Side-chain changes in a minibinder for the pyruvate dehydrogenase complex repressor

The surface this binder covers is made mostly of helices, along with several loops, and it mixes hydrophobic side chains with polar and charged ones. It belongs to the pyruvate dehydrogenase complex repressor of Pseudomonadota. The binder has 66 residues and meets the target with three helices.

Target sequence: MKKTRIAEQVATQLEEMITQGNLKPDDRLPAERKLAEQLGVSRPSLREAIQMLTSKGMLYSRQGGGTYVKSPVATDPGNPMLTLFRNNPEYRFDVLEIRHALEGNAAFYAALRATNEDKQNIREKFETMISLHGSKDPMEEARADAAFHLSIVEASHNMVLLHVMRGLFELLQNSITHNLDKLYTIPKVFDPLSKQHRTLMEAVLNSDPEAARAAAEQHLVFVEDSIKEIDAEEARKQRSMHRNTILGDYARS

Starting binder: MSPLERHLAGSDDPVAKAFLEVLRTAKKFKRARGEEEQARTLEELVEAFSRYEQAIYRSQEERLRQ

This is the structural model for those sequences.
């Protein structure tokens, strides 16, 4: 067996815990002293191993301390789902269906379980999202929309649901579909969306679980229908432009 | 079956196969009736999502070792 550095052995061991699911995305690692003791290694060797995994994109640090397992969904450029969604924007409808299934449940339990602190956070995320209306940065608007919806999922106090929802939003944001960004720039779509977001927020703030579920589900149906209409309108325009090009070519011939 | 589901079902890529199970379990959760069935199907979806993440990690590990 070839000799390996202790730090490399520790990095491999931690990597296996992540790939086998013993350490899950967004899990916080134990403090370095405790983890080094648990692994039977020096703190410098552990620190080097953590830095190696951080460089690979498997761990990250937060402001305020702590090392966390990084979700691979959006951060691994070799994730074939990212390329698939970029090349086939129509596949986003399946992700929207997953959102529909999960967000109604999350909104229901947020209305049952939200603390006053959760409610304040939801209001702040809503206000941030509204403040970005009309900005020239569609990605920032999309991030604020995701943050608002995730604040409601956080208020449900179902941590496994939150984990799944974060992964889905990260997948969508990093695969970038033009139509999802475009929704905020279309006035006939934006005004209903704003009303729906307010209705959803108010149902959660007023602790009305069935209204919250209905608002979340109606919102996602509206989003899906709006994207379908945008796609259909674009297809009609492309067919008309293509027909005109063909007729022009024949007339010259 | 949706166009994405057909694409994933035809793939040999472990990541694609794992994401297909996320879609299938999400649909089971959507159809679930009653608290017990909702809890059970949500657990299945969470497990499917965990396997999807593990598949990505294994794919990343294989690429880095090659």
């Amino acid at each position: 067996m070839k000799k390996t550095r202790i730090a490399e052995q520790v990095a491999t061991q931690l990597e296996e815990m992540i790939t086998q699911g013993n350490l899950k995305p967004d899990d916080r690692l134990p403090a370095e002293r405790k983890l080094a003791e648990q692994l039977g290694v020096s703190r410098p060797s552990l620190r080097e191993a953590i830095q190696m995994l951080t460089s690979k994109g498997m761990l990250y640090s937060r402001q305020g301390g702590g090392t966390y397992v990084k979700s691979p969904v959006a951060t691994d450029p070799g994730n074939p789902m990212l390329t698939l969604f970029r090349n086939n924007p129509e596949y986003r409808f399946d992700v929207l269906e997953i959102r529909h299934a999960l967000e109604g449940n999350a909104a229901f339990y947020a209305a049952l379980r939200a603390t006053n602190e959760d409610k304040q956070n939801i209001r702040e995320k809503f206000e941030t999202m509204i403040s970005l209306h009309g900005s020239k940065d569609p990605m920032e608007e999309a991030r604020a929309d995701a943050a608002f919806h995730l604040s409601i999922v956080e208020a449900s106090h179902n941590m496994v649901l939150l984990h799944v929802m974060r992964g889905l939003f990260e997948l969508l944001q990093n695969s970038i579909t033009h139509n999802l960004d475009k929704l905020y720039t279309i006035p006939k779509v934006f005004d209903p969306l704003s009303k729906q977001h307010r209705t959803l927020m108010e149902a959660v703030l007023n602790s009305d679980p069935e209204a919250a579920r209905a608002a979340a589900e109606q919102h996602l149906v509206f989003v899906e229908d709006s994207i379908k209409e945008i796609d259909a309108e674009e297809a009609r325009k492309q067919r008309s432009m293509h027909r005109n090009t063909i007729l022009g070519d024949y007339a010259r011939s | 079956m949706s166009p994405l589901e057909r694409h994933l079902a035809g793939s040999d890529d472990p990541v694609a196969k794992a994401f297909l199970e996320v879609l299938r379990t999400a649909k089971k959760f959507k159809r679930a009736r009653g608290e017990e069935e909702q809890a059970r199907t949500l657990e299945e979806l969470v497990e499917a999502f965990s396997r999807y993440e593990q598949a990505i990690y294994r794919s990343q590990e294989e690429r880095l070792r090659q």

The structures here are computed, and every verdict on binding is a prediction drawn from the modelled interface, not a measurement. Each mutant is built on the current lead, initially the starting binder, and compared with it. All changes are in the binder.

1. What does K27R do in the second helix, where the lysine only grazes the target's E97? Predicted binding stays about the same, and the change is not kept. The arginine forms salt bridges with the target's D94 and E97, and the binder's E5 no longer sits near the like charge of D94. Salt bridges may gain little here because charged groups give up favorable contact with water to form them.

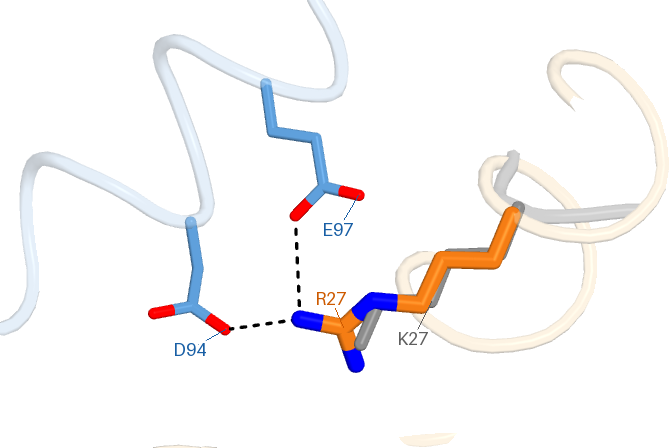
K27R beside the target's D94 and E97, with the old side chain in gray, the new one in orange and target residues in blue. Only one of the repeated predictions is pictured each time, with dashes for its possible hydrogen bonds; the description keeps to bonds found in a majority of the models.

2. Does E47Q matter, given that this third-helix glutamate has no lasting contact with the target? The prediction is essentially unmoved, so the current lead stands. Glutamine finds no steady partner either, which probably explains why removing the charge makes so little difference.

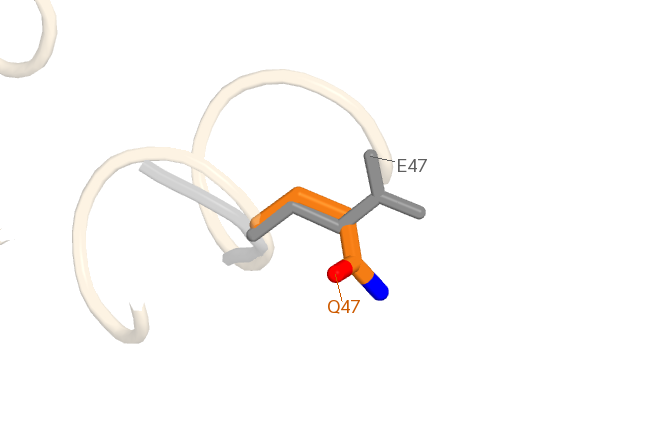
E47Q, with no target residue near enough to be drawn.

3. How do H7W and E53M fare together? The binder's H7 rests on the target's L84 and Y91, while E53 lies against the target's P25 and P72 and hydrogen-bonds to H163. The pair is predicted to diminish binding and is dropped. Tryptophan keeps L84 but loses Y91. Methionine touches the target's V73 and H163 without the hydrogen bond, and the binder's F49 loses contact with V73. The missing bond is a plausible cost, but either change could be responsible.

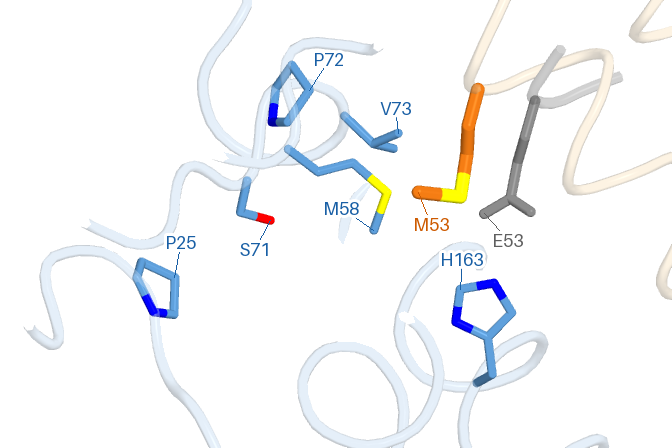
E53M among the target's P25, M58, S71, P72, V73 and H163.

4. What happens when L45Y puts an aromatic ring in place of a third-helix leucine that touches the target's L102? This mutant is predicted to diminish binding, so leucine stays. Tyrosine actually reaches more of the target, touching I98 and V164 as well as L102. Its bulk or its polar hydroxyl may suit this hydrophobic patch poorly, as a wider reach need not mean a better fit.

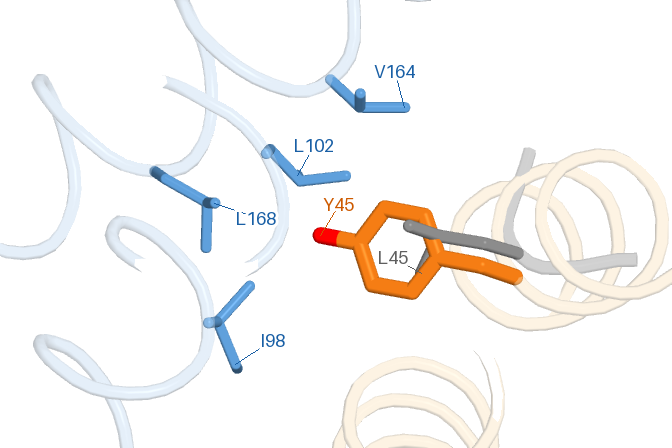
L45Y with the target's I98, L102, V164 and L168.

5. In the first helix, the binder's L4 nestles against the target's F85, Y91 and D94, so what follows from L4N? The change is predicted to diminish binding and is set aside. Asparagine hydrogen-bonds to the target's D94 and the backbone of E90, and it still touches Y91, but it loses F85. Nearby, the binder's H7 and L8 let go of the target's L84 and M81, respectively. The new hydrogen bonds apparently cannot replace leucine's packing against aromatic rings.

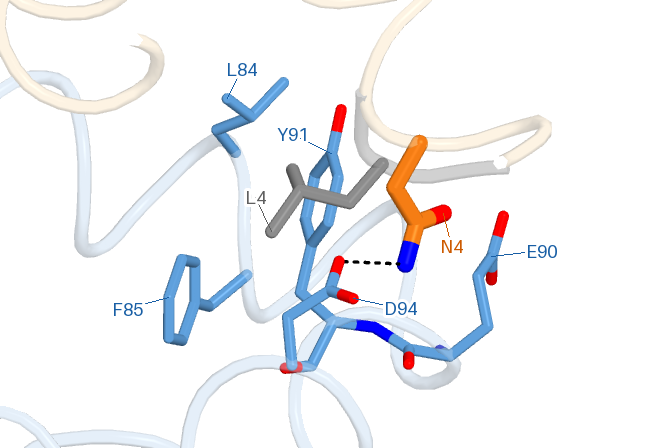
L4N with the target's L84, F85, E90, Y91 and D94.

6. What comes of combining L45V with E61L in the third helix? The binder's L45 touches the target's L102, and E61 sits near the target's E15, another negative charge. Together they are predicted to boost binding, and this mutant becomes the current lead. Valine keeps the L102 contact, while the new leucine lies against the target's E15 and M58. The binder's R65 also gains a salt bridge to E15. Trading charge repulsion for packing is a likely explanation, though neither change is tested alone.

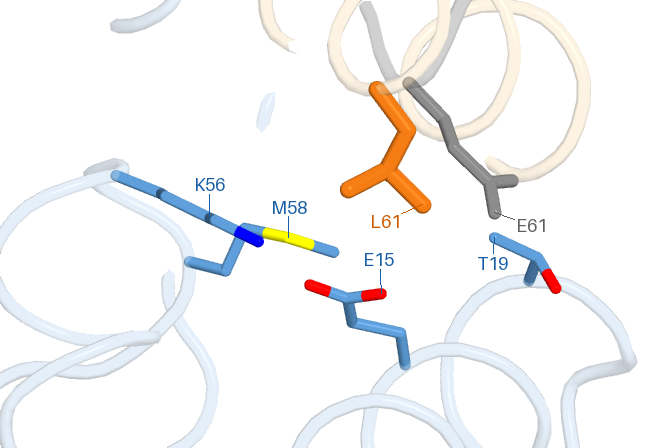
E61L with the target's E15, T19, K56 and M58.

7. Does K30R alter things, when the second-helix lysine already pairs with the target's E97 and leans on A101? It leaves predicted binding about level and is not carried forward. Arginine makes the same salt bridge and the same packing contact, so the two positive side chains seem interchangeable here.

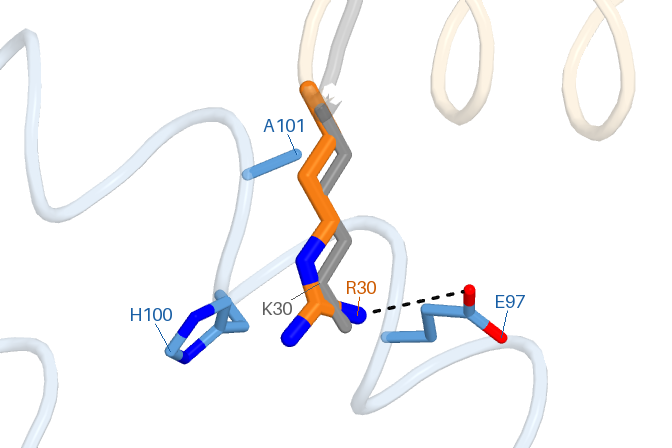
K30R with the target's E97, H100 and A101.

8. What about L4V with E53H? The binder's L4 contacts the target's F85, Y91 and D94, and E53 contacts the target's P25, P72 and H163, with a hydrogen bond to the last. This combination is predicted to diminish binding sharply, and the current lead holds. The shorter valine misses F85, and histidine keeps the prolines but loses H163. The binder's F49 also parts from the target's V73 and H163, and its Y52 loses a hydrogen bond to the target's N79. Disturbing separate parts of the interface at once may explain the size of the drop.

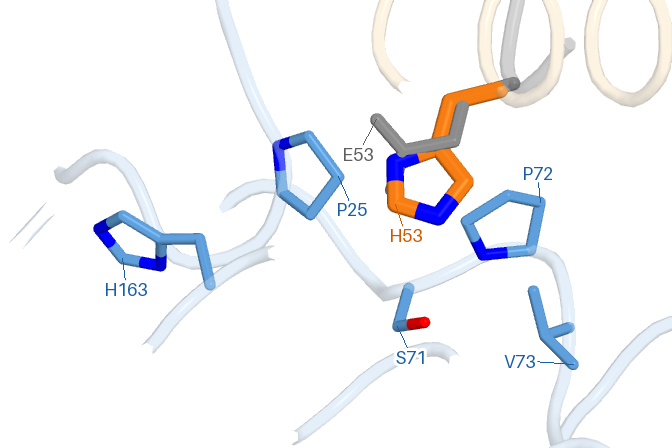
E53H with the target's P25, S71, P72, V73 and H163.

9. What is the effect of A26G, which removes a second-helix methyl group resting on the target's I98? It is predicted to boost binding, so glycine joins the current lead. G26 hardly reaches I98. Elsewhere, the binder's K30 now packs against the target's E97, while its R65 loses the salt bridge to the target's E15. These contacts do not clearly explain the gain. Glycine usually destabilizes a helix, but here it may let the helix settle closer to the target.

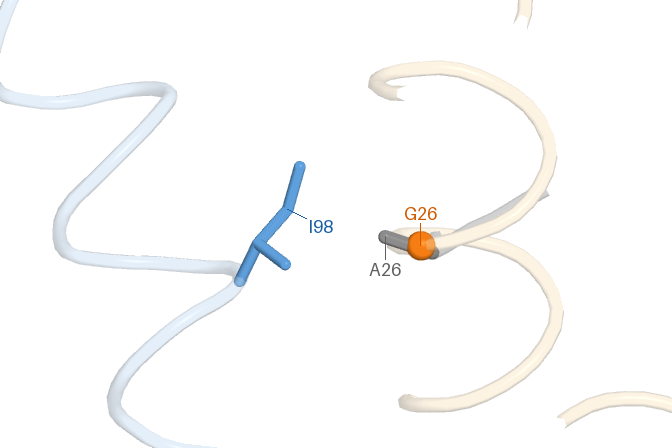
A26G next to the target's I98.

10. How does the interface respond to H7R plus L23W? The binder's H7 lies on the target's L84 and Y91, and L23 on the target's D94 and I98. The mutant is predicted to diminish binding, and neither change is kept. Both new side chains retain those partners, but the binder's S2 loses its hydrogen bond to D94, and its K27 switches from D94 to the target's E97. The bulky tryptophan might disturb this area, although the arginine could also be at fault.

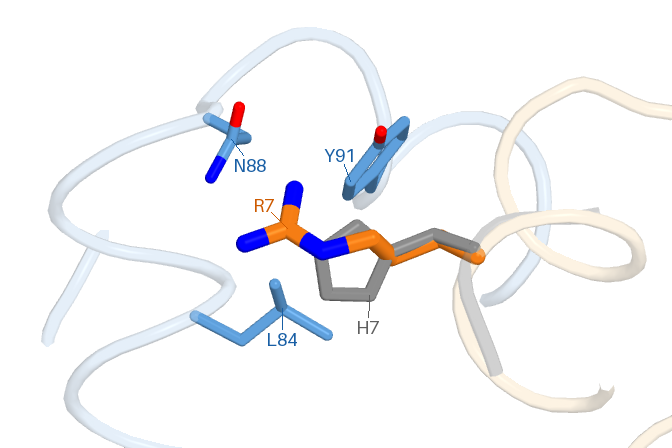
H7R with the target's L84, N88 and Y91.

11. What if E5Y and K30V each remove a charge? The binder's E5 is near the similarly charged D94 of the target, while K30 forms a salt bridge with the target's E97 and touches A101. Little changes in predicted binding, and the current lead remains. Tyrosine makes no steady contact, and valine touches the target's E97 and I98 with no salt bridge. Losing a repulsion may offset losing an attraction, or neither may matter much.

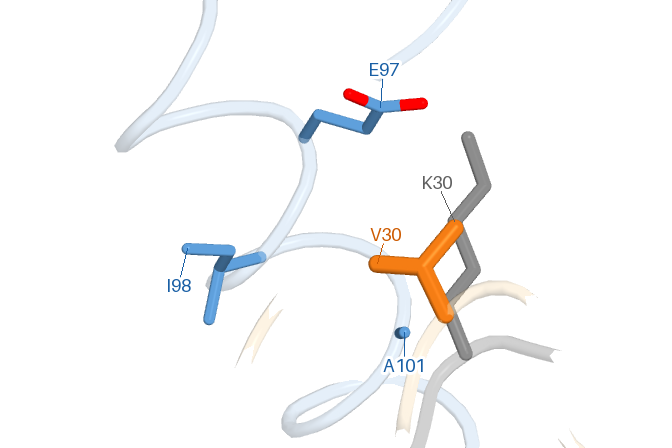
K30V with the target's E97, I98 and A101.

12. Where do L4G and F19Y take the design? The binder's L4 sits against the target's F85, Y91 and D94, and F19, in the second helix, against the target's M81, F85, V95 and L171. The two are predicted to diminish binding and are left behind. Glycine only brushes Y91 and D94, while tyrosine keeps the old partners except L171. Lost packing at position 4 would fit the earlier mutants there, but a hydroxyl in hydrophobic surroundings could also be costly.

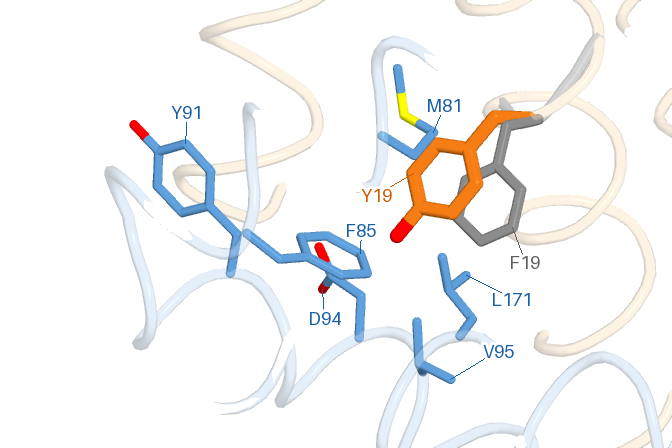
F19Y with the target's M81, F85, Y91, D94, V95 and L171.

13. What do Q54S and Y57M do in the third helix? The binder's Q54 lies along the target's T19, Q20 and G21. Its Y57 touches the target's I18, P25, M58 and P72 and hydrogen-bonds to the backbone of K70. Binding is predicted to hold roughly steady, so the pair is not adopted. Serine hydrogen-bonds to the backbone of T19, and methionine touches I18, T19 and P72. The new interactions may roughly make up for the old.

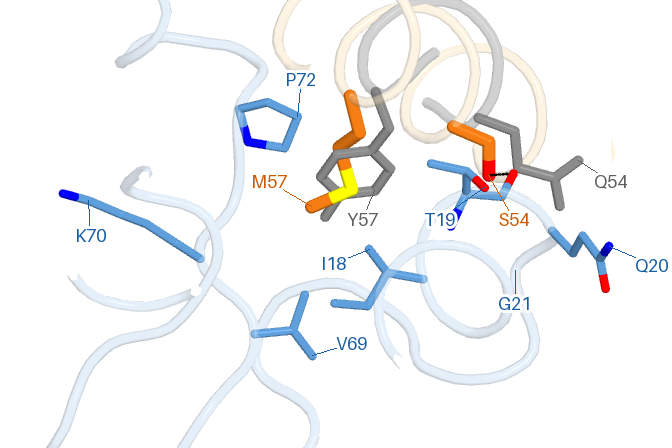
Y57M and Q54S with the target's I18, T19, Q20, G21, V69, K70 and P72.

14. Does S2T make a difference in the binder's opening loop, where serine hydrogen-bonds to the target's D94? No real shift in binding is predicted, and serine stays. Threonine preserves the bond and adds some packing against D94, which suggests that the extra methyl group contributes little.

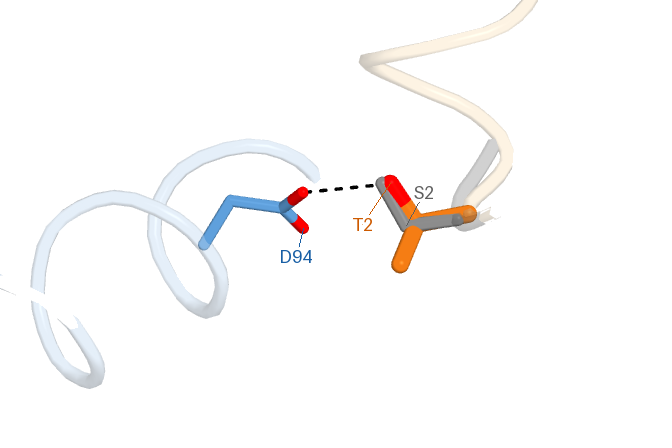
S2T beside the target's D94.

15. How do V46G and L64E play out in the third helix? The binder's V46 touches the target's V160 and V164, and L64 rests on the target's K56. This pair is predicted to boost binding, and both changes enter the current lead. Glutamate forms a salt bridge with K56, though it also lies near the target's negative E15, which the binder's R65 pairs with again. Glycine scarcely touches V160 and V164, but the binder's L42 now meets V160 and its V45 meets V164. The gain could come from the charge pairs, from closer seating of the helix, or from both.

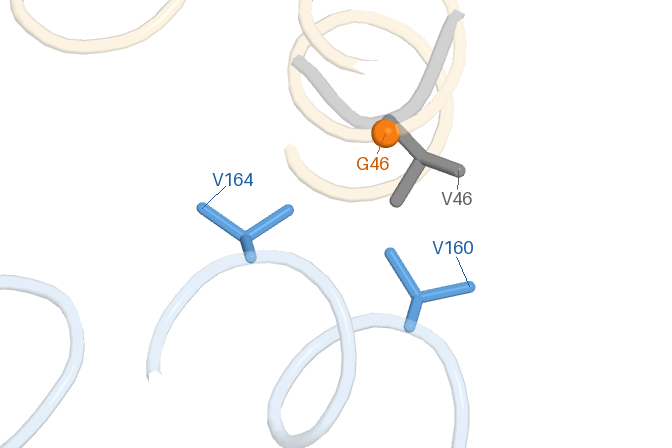
V46G with the target's V160 and V164.

The best design of the series carries A26G, L45V, V46G, E61L and L64E. Together these are predicted to boost binding greatly over the starting binder, and the interface is modelled with confidence.

Final binder: MSPLERHLAGSDDPVAKAFLEVLRTGKKFKRARGEEEQARTLEEVGEAFSRYEQAIYRSQLERERQ

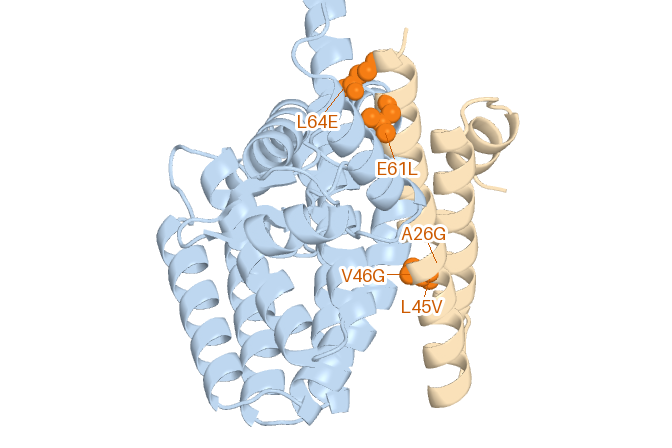
The final complex, with the target in pale blue, the binder in pale orange and the side chains that differ from the start as orange spheres.

So what does this target want from a binder? The predictions favor hydrophobic side chains against its hydrophobic helical surface. The clearest case is the binder's L4, beside the target's F85 and Y91: every mutant that replaces it loses that position's F85 contact and ranks lower, though only L4N is tested alone. The binder's F19 covers the target's M81, V95 and L171. Its F29, F49, Y52 and I56 also carry the modelled interface, but they are never varied.

Among polar contacts, the predictions favor keeping the binder's E53, with its hydrogen bond to the target's H163. Further along that helix, they favor a nonpolar residue at binder position 61, near the target's E15 and M58, and an acidic one at 64, facing the target's K56. All three preferences rest on paired changes. Binder positions 2, 5, 27, 30, 47, 54 and 57 tolerate the substitutions tried, with no clear gain.

The predictions also favor small residues where the helices meet: glycine at binder position 26 and, each alongside another change, valine at 45 and glycine at 46. They disfavor tyrosine at 45 and, less certainly, tyrosine at 19, tryptophan at 23, and tryptophan or arginine at 7. Above all, they argue against giving up well-fitted hydrophobic packing just to add hydrogen bonds.